Design review of a minibinder against a gammaproteobacterial putative thioesterase domain protein

Target sequence: MTDRSALCDELSATWHREIPIVVAMGVTVEAYDGRALSVRAPLQPNRNVHGTTFAGSLYSACVLTAWGAVWLALRERGLAGVIYASESTVQYRKAVDRDFVCRCAPDAEALRAGLDKLEASGRASFDLVSTIDNDDKRAVTFNGTYVVHAKPAP

Starting binder, 65 residues: MKNANGYTSEEMKAIIRKIFEENPDKRLSDLFYMAYPKVMKDAPLEGNLDFAEFAAERAEERAAQ

Predicted starting complex, target first:
């Protein structure tokens, strides 16, 4: 049985230990339902020269959220792997002028198929979308390809 | 010595610890926003490090259960 709240704590601890810039950004896990992950971050430490959110922080939050969704999916399935982004694009449609939430909701069938392939062949690729909305309108869309190489399960 | 938020490093850490202790089932984003305006906003790096430390302690405790 998987305790999703405990998994979110483990993800957060992994980020803080292994990716220290996450601590400075103030990113915290907000919600995880077994597939979709959301994180929240404060405006102030992520401000740009205009007083809105630095594009690099928006990109980083999107990268982390998609990475985290894969990491959690591995844990839900009892698998271990090395996850890295191989390529990505980002579109900035609106300024983000407040604390923000980033969400990644992997397609359920694509996620399952990727995990099956990882288990069967030791390598899989996941195409993921992270989004940030402001005032119920899309502000940022991130598309990333993540490659996972299997490790022995813990 | 007090930080810009009016607290010593030790006082700030104690406040953040108490938030974790009193709210053991709250999600991390809720805890962050309980602590942030009080002590962390005006000392973000130090406060963020303290928050991360307690979040890691909670992760260890939950993993041990």
């Amino acid at each position: 049985m998987t305790d999703r709240s405990a998994l979110c704590d483990e993800l957060s601890a992994t980020w803080h230990r292994e990716i220290p810039i996450v601590v400075a950004m103030g990113v915290t896990v907000e919600a995880y339902d077994g597939r979709a992950l959301s994180v929240r971050a404060p405006l102030q430490p992520n401000r740009n020269v205009h007083g809105t959110t630095f594009a690099g922080s928006l990109y980083s939050a999107c990268v982390l959220t998609a990475w985290g969704a894969v990491w959690l999916a591995l844990r839900e399935r009892g698998l271990a792997g090395v996850i890295y982004a191989s390529e990505s694009t980002v579109q900035y449609r609106k300024a983000v002028d407040r604390d923000f939430v980033c969400r990644c909701a992997p397609d359920a069938e694509a996620l399952r198929a990727g995990l099956d392939k990882l288990e069967a062949s030791g390598r899989a690729s996941f195409d993921l979308v992270s989004t940030i909305d402001n005032d119920d309108k899309r502000a940022v869309t991130f598309n990333g390809t993540y490659v996972v190489h299997a490790k022995p399960a813990p | 010595m007090k930080n810009a938020n009016g607290y010593t490093s030790e006082e700030m850490k104690a406040i953040i610890r108490k938030i974790f202790e009193e709210n053991p089932d709250k999600r991390l984003s809720d805890l962050f926003y309980m602590a942030y305006p009080k002590v962390m906003k005006d000392a973000p790096l130090e406060g963020n490090l303290d928050f991360a430390e307690f979040a890691a302690e909670r992760a260890e405790e939950r993993a041990a259960q």

The site on the target, a putative thioesterase domain-containing protein from Gammaproteobacteria, takes in a polar helix face from S5 to H16, a small hydrophobic patch at V23 and A24, the strand from T28 to E30, and the stretch from R40 to P45 along with D99. In the starting design, binder helix 2 lies against target T28, E30 and R40 to Q44, while binder helix 3 runs from the hydrophobic patch along the polar helix. All structures and binding changes described here are computational predictions, not experimental observations.

With F54I, the predicted affinity of the binder for the target rises. Neither phenylalanine nor isoleucine keeps up any contact with the target from this helix 3 position. Elsewhere, binder P44 comes to rest against target Q44, and binder N48 loses its hydrogen bond to the backbone of target V23. The smaller side chain may let the helix settle differently, but the contacts do not explain the gain. F54I is carried forward as the running best.

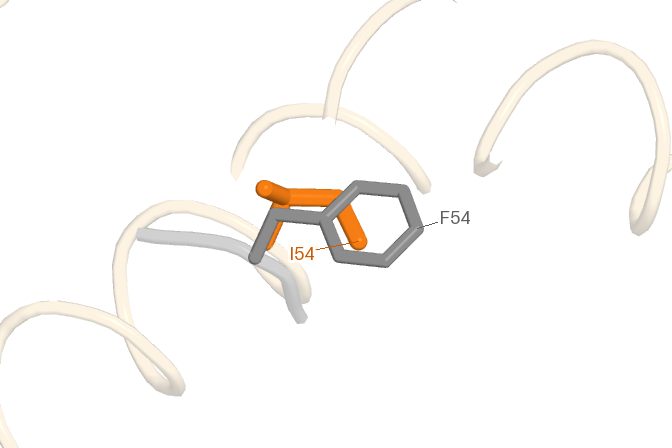
Close-up of F54I, with the old side chain gray and the new one orange; target residues, blue in close-ups, are too distant to be drawn here. The close-ups each come from a single predicted structure, whose polar contacts are dashed; the text counts only contacts that most of the models share.

Once S29A is introduced, the binder is predicted to hold the target far more loosely. S29, in helix 2, makes a backbone-to-backbone hydrogen bond with target V29 and both touches and hydrogen-bonds to target E30. The alanine mutant cannot be placed reliably on the target. Alanine could still make a backbone bond, so the missing hydroxyl is the likely cause, and serine stays.

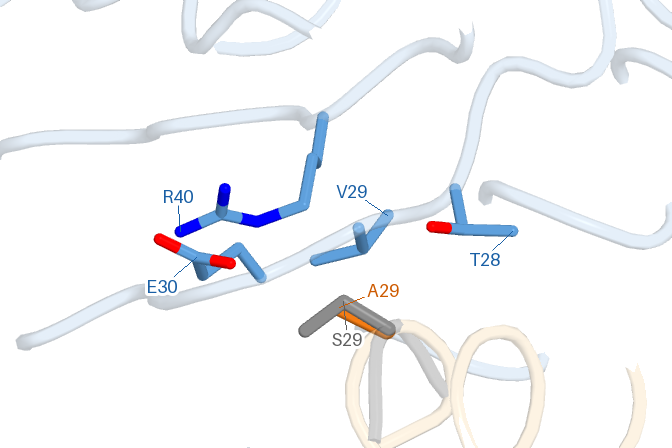
S29A laid onto the earlier design's pose, with target T28, V29, E30 and R40.

Relative to the running best, A56D strengthens the modelled association with the target. Alanine at this helix 3 position only grazes target A13 and H16, whereas aspartate sits against both and hydrogen-bonds to H16. A slightly longer side chain appears to close the gap, and a carboxylate is a good partner for a histidine ring. A56D joins F54I in the running best, in which binder N48 also regains its hydrogen bond to the target V23 backbone.

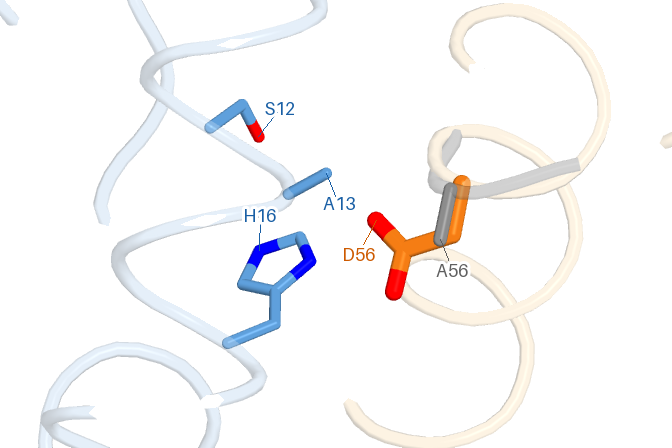
A56D beside target S12, A13 and H16.

For the binder in complex with the target, N48F is predicted to be a strongly affinity-reducing change. From helix 3, N48 rests on target V23 and hydrogen-bonds to the backbone of V23 and A24. With phenylalanine, no dependable binding mode emerges. Although the target side chains here are hydrophobic, the backbone probably needs a polar partner, which a bulky ring cannot provide. N48 is kept.

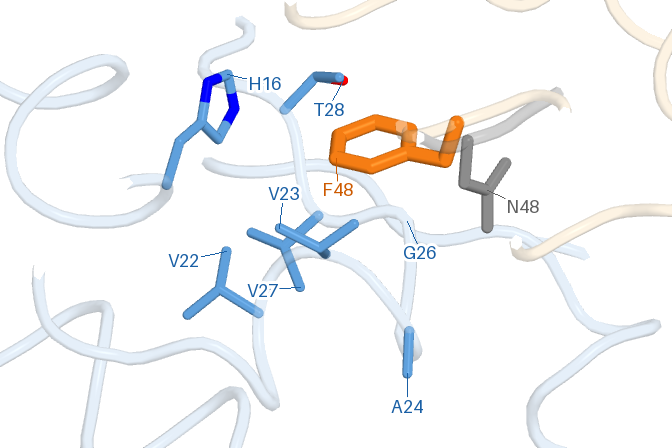
N48F among target H16, V22, V23, A24, G26, V27 and T28.

With L28Y, the computed affinity falls steeply. L28, in helix 2, lightly brushes target C8, D9, S12, T28 and V29, where the polar helix meets the strand. Such light contact might suggest room to grow, yet the tyrosine mutant has no well-defined position on the target. The space is perhaps too tight for a rigid ring, or unsuited to its hydroxyl. Leucine stays.

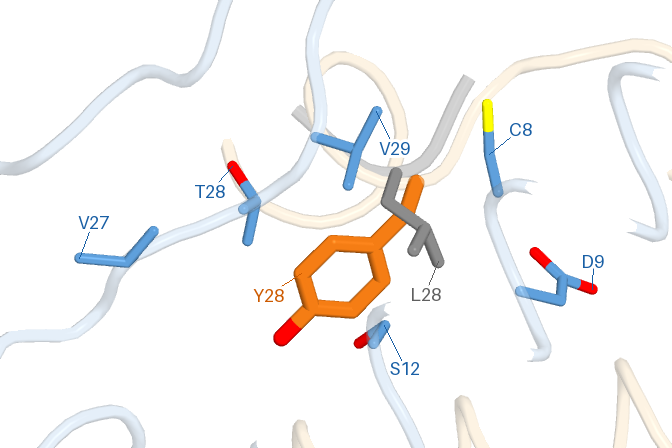
L28Y laid onto the earlier design's pose, with target C8, D9, S12, V27, T28 and V29.

Once R62M is in place, the binder is expected to bind much more loosely. R62, near the end of helix 3, forms a salt bridge with target D9, hydrogen-bonds to S5 and lies against M1, A6 and D9. Methionine is also long and flexible, but it gives no convincing complex, which suggests that the charged, hydrogen-bonding tip of arginine is what matters. The mutation is dropped.

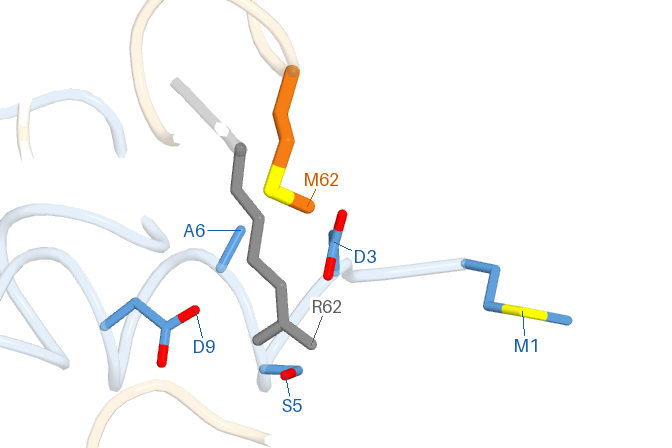
R62M near target M1, D3, S5, A6 and D9.

Relative to the running best, R27D greatly weakens the predicted association. R27, in the loop before helix 2, leans on target E30, hydrogen-bonds to its backbone and forms a salt bridge with its side chain. The mutant's placement is uncertain. Aspartate shortens the reach and puts a negative charge beside a glutamate, so repulsion is a plausible cause. R27 remains.

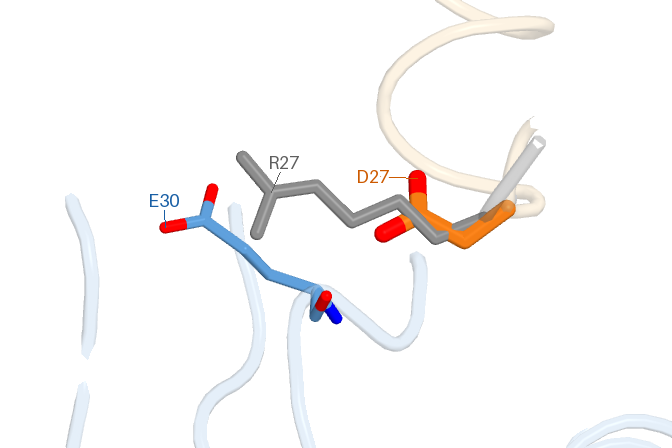
R27D next to target E30.

In the modelled complex, D56N is an affinity-reducing change. Asparagine keeps what aspartate has on helix 3, namely the contact with target A13 and H16 and the hydrogen bond to H16, so the contacts alone do not account for the loss. Since the two side chains are nearly the same shape, the negative charge probably contributes something that a neutral amide cannot. D56 is retained.

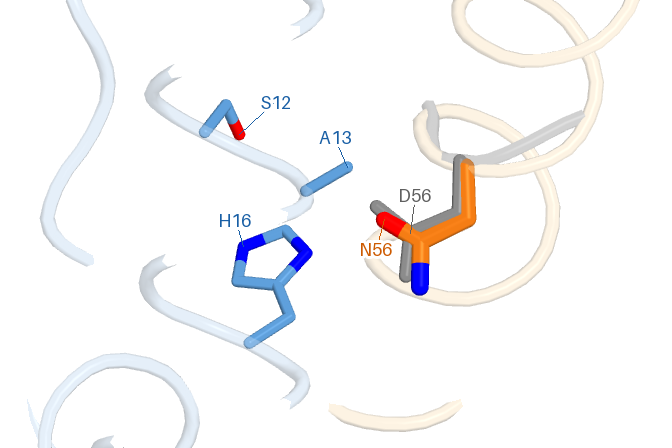
D56N beside target S12, A13 and H16.

With L28R, the predicted affinity falls sharply. Leucine's glancing contact with the target helix and strand gives way to a complex too uncertain to interpret, even though target D9 is close by as a possible charge partner. Arginine and tyrosine are both larger and more polar than leucine, so this position seems to suit a modest hydrophobic residue, possibly for the binder's own fold as well. L28 again stays.

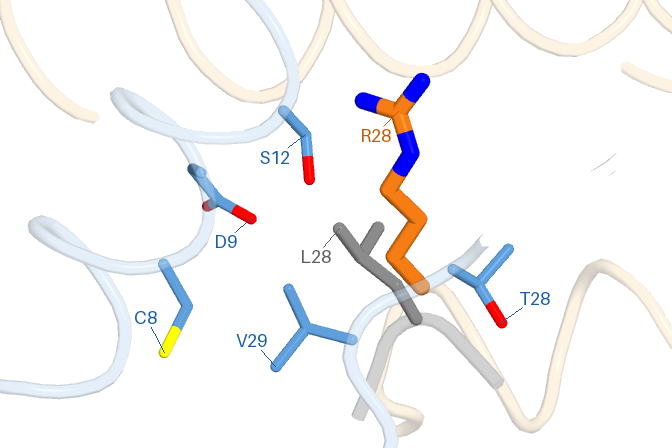
L28R with target C8, D9, S12, T28 and V29.

Once D25I is introduced, the binder is computed to bind far more loosely. D25 sits in the loop before helix 2 and only skims target M1, yet the isoleucine mutant finds no reliable seat on the target. So faint a contact does not explain the result. Aspartate often stabilizes turns that accommodate a branched hydrophobic residue poorly, so the loop's shape may be at stake. The running best is unchanged.

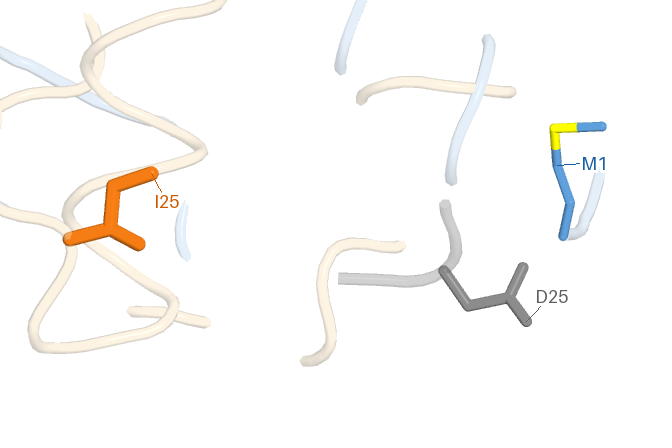
D25I laid onto the earlier design's pose, with target M1.

Compared with the running best, F32D severely weakens the modelled association. The F32 ring extends from helix 2 to cover target G26, T28 and P42, and without it no trustworthy complex forms. Glycine, threonine and proline offer an uncharged surface that suits a broad aromatic face. Aspartate would cover little of it and would probably pay a price for burying its charge. F32 is kept.

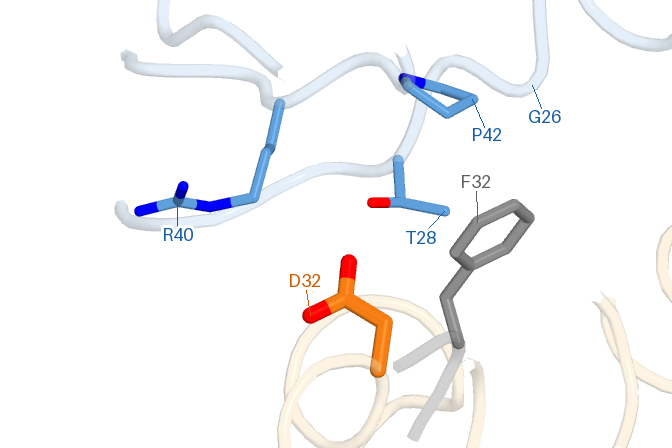
F32D laid onto the earlier design's pose, with target G26, T28, R40 and P42.

For the bound complex, Y36D is predicted to be a strongly affinity-reducing change. Y36, a turn further along helix 2, hydrogen-bonds to target Q44, while the mutant has no clear bound arrangement. Aspartate can also accept hydrogen bonds, but it is likely too short to reach this partner, and it gives up the aromatic ring as well. Tyrosine stays.

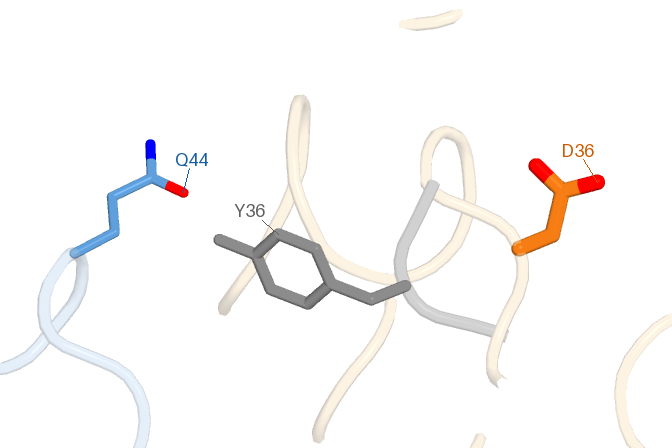
Y36D laid onto the earlier design's pose, with target Q44.

With L45W, the expected affinity falls. Leucine, early in helix 3, rests against target A24, and tryptophan does the same without picking up another partner. The contacts therefore offer no direct explanation, although a large indole may simply fit less comfortably against so small a residue. The running best keeps L45.

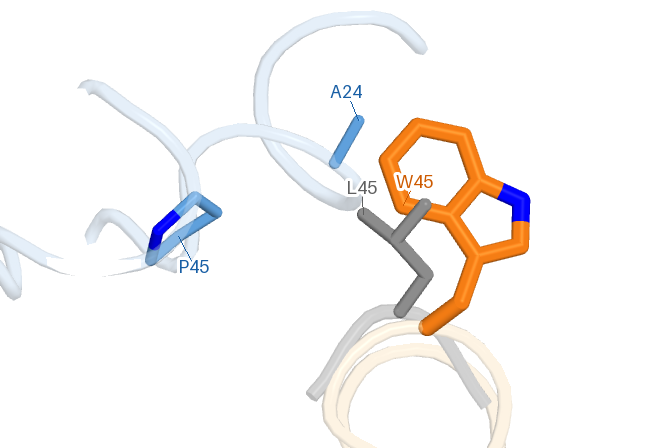
L45W near target A24 and P45.

Once R62V is in place, the binder is predicted to bind much more loosely. Valine is short and nonpolar, unable to reproduce arginine's salt bridge to target D9 or its hydrogen bond to target S5, and the mutant cannot be positioned with confidence. A long and a short hydrophobic residue now fare alike, which reinforces the inference that this end of helix 3 depends on polar pairing. R62 remains.

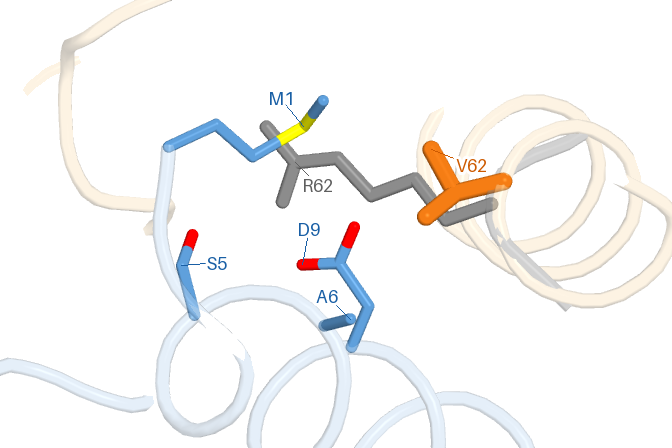
R62V laid onto the earlier design's pose, with target M1, S5, A6 and D9.

Relative to the running best, D56I weakens the computed association. Isoleucine still lies against target A13 and H16 and also reaches R17, but the hydrogen bond to H16 is gone. Elsewhere, binder E60 gains a salt bridge with target R17, and binder R27 loses its bridge with target E30. Taken with D56N, this suggests that a carboxylate beside H16 is worth more than wider nonpolar contact. D56 stays.

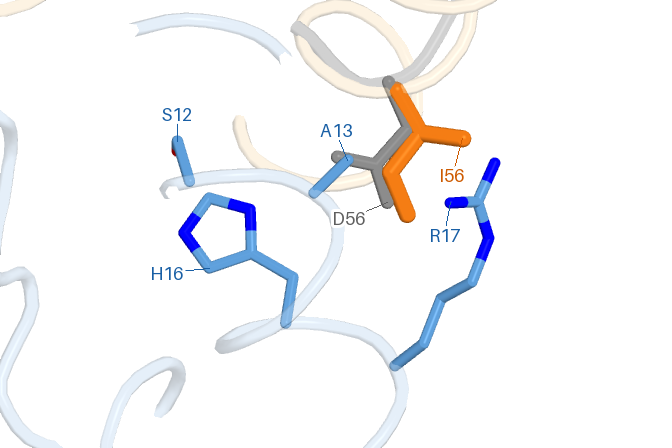
D56I beside target S12, A13, H16 and R17.

For the binder on its target, Y33H is predicted to be a roughly affinity-neutral change. Tyrosine at this helix 2 position touches target R40 and D99, whereas histidine makes no lasting contact. Meanwhile binder L28 settles against target T28, and the salt bridge from binder R27 to target E30 is lost. Either the tyrosine contributes little or the shifts offset its loss. With no clear gain, the running best keeps Y33.

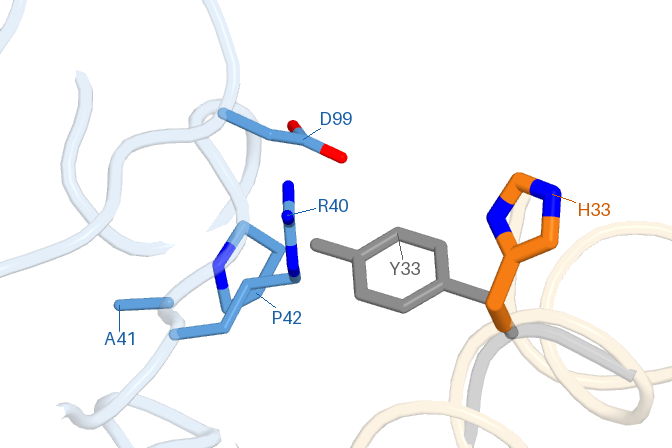
Y33H with target R40, A41, P42 and D99.

With L49R, the predicted affinity rises. Leucine on helix 3 sits against target V23, which arginine only brushes. Binder N48 also loses its packing and hydrogen bond with V23, and binder R27 loses its salt bridge with target E30. These losses do not explain an improvement. One possibility is that the position is partly exposed to solvent and better served by a charged side chain. L49R is carried forward with F54I and A56D.

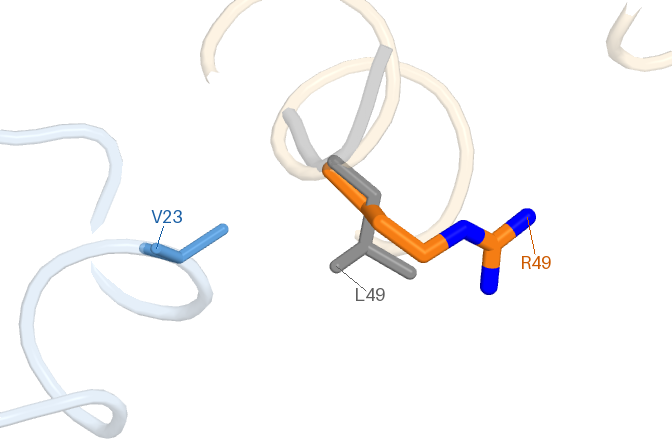
L49R next to target V23.

Once A52E is introduced, the binder is modelled as binding far more loosely. The methyl group of A52, on helix 3, tucks against target H16 and V23, and the glutamate mutant yields no credible bound structure. An acid is favored one turn away at binder position 56, but here the binder seems to approach too closely for a long, charged side chain. Alanine stays.

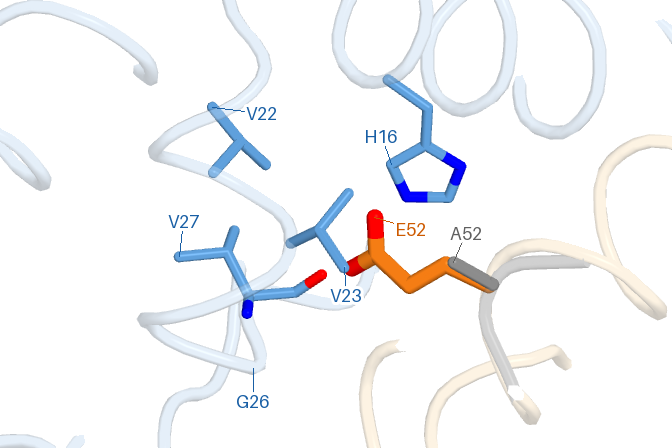
A52E laid onto the earlier design's pose, with target H16, V22, V23, G26 and V27.

The best design overall is F54I+A56D+L49R. It is predicted to bind far better than the starting design, and its interface is modelled with confidence.

Final sequence: MKNANGYTSEEMKAIIRKIFEENPDKRLSDLFYMAYPKVMKDAPLEGNRDFAEIADERAEERAAQ

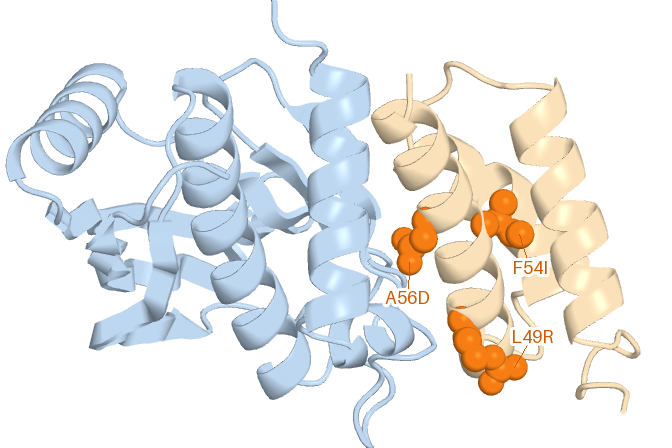
The whole final complex, with the target pale blue, the binder pale orange and the side chains that differ from the start as orange spheres.

Along the target's helices, the predictions favor specific polar partners around a close, small contact. Binder helix 3 does best with arginine at 62 for target D9 and S5, aspartate at 56 for target H16, alanine at 52 against target H16 and V23, and asparagine at 48 for the target A24 backbone. Leucine is preferred to tryptophan at binder position 45. Isoleucine at 54 and arginine at 49 are favored too, with little or no target contact and for reasons that remain unclear.

Along the target's strands and loops, the predictions favor binder S29 with its hydroxyl near target E30, an aromatic ring at 32 over target G26, T28 and P42, and a tyrosine at 36 that reaches target Q44. Arginine is much preferred to aspartate at binder position 27, although its salt bridge is absent from the best design and appears dispensable. Binder position 33 tolerates histidine.

The changes the predictions disfavor are hydrophobic residues in place of the binder's polar partners at 48, 56 and 62, loss of the charge at 56 or the hydroxyl at 29, and acids at 27, 32, 36 or 52. Light contact is also no guarantee that a position is free to vary: binder D25 and L28 hardly meet the target, yet every replacement tried for them greatly lowers the predicted affinity.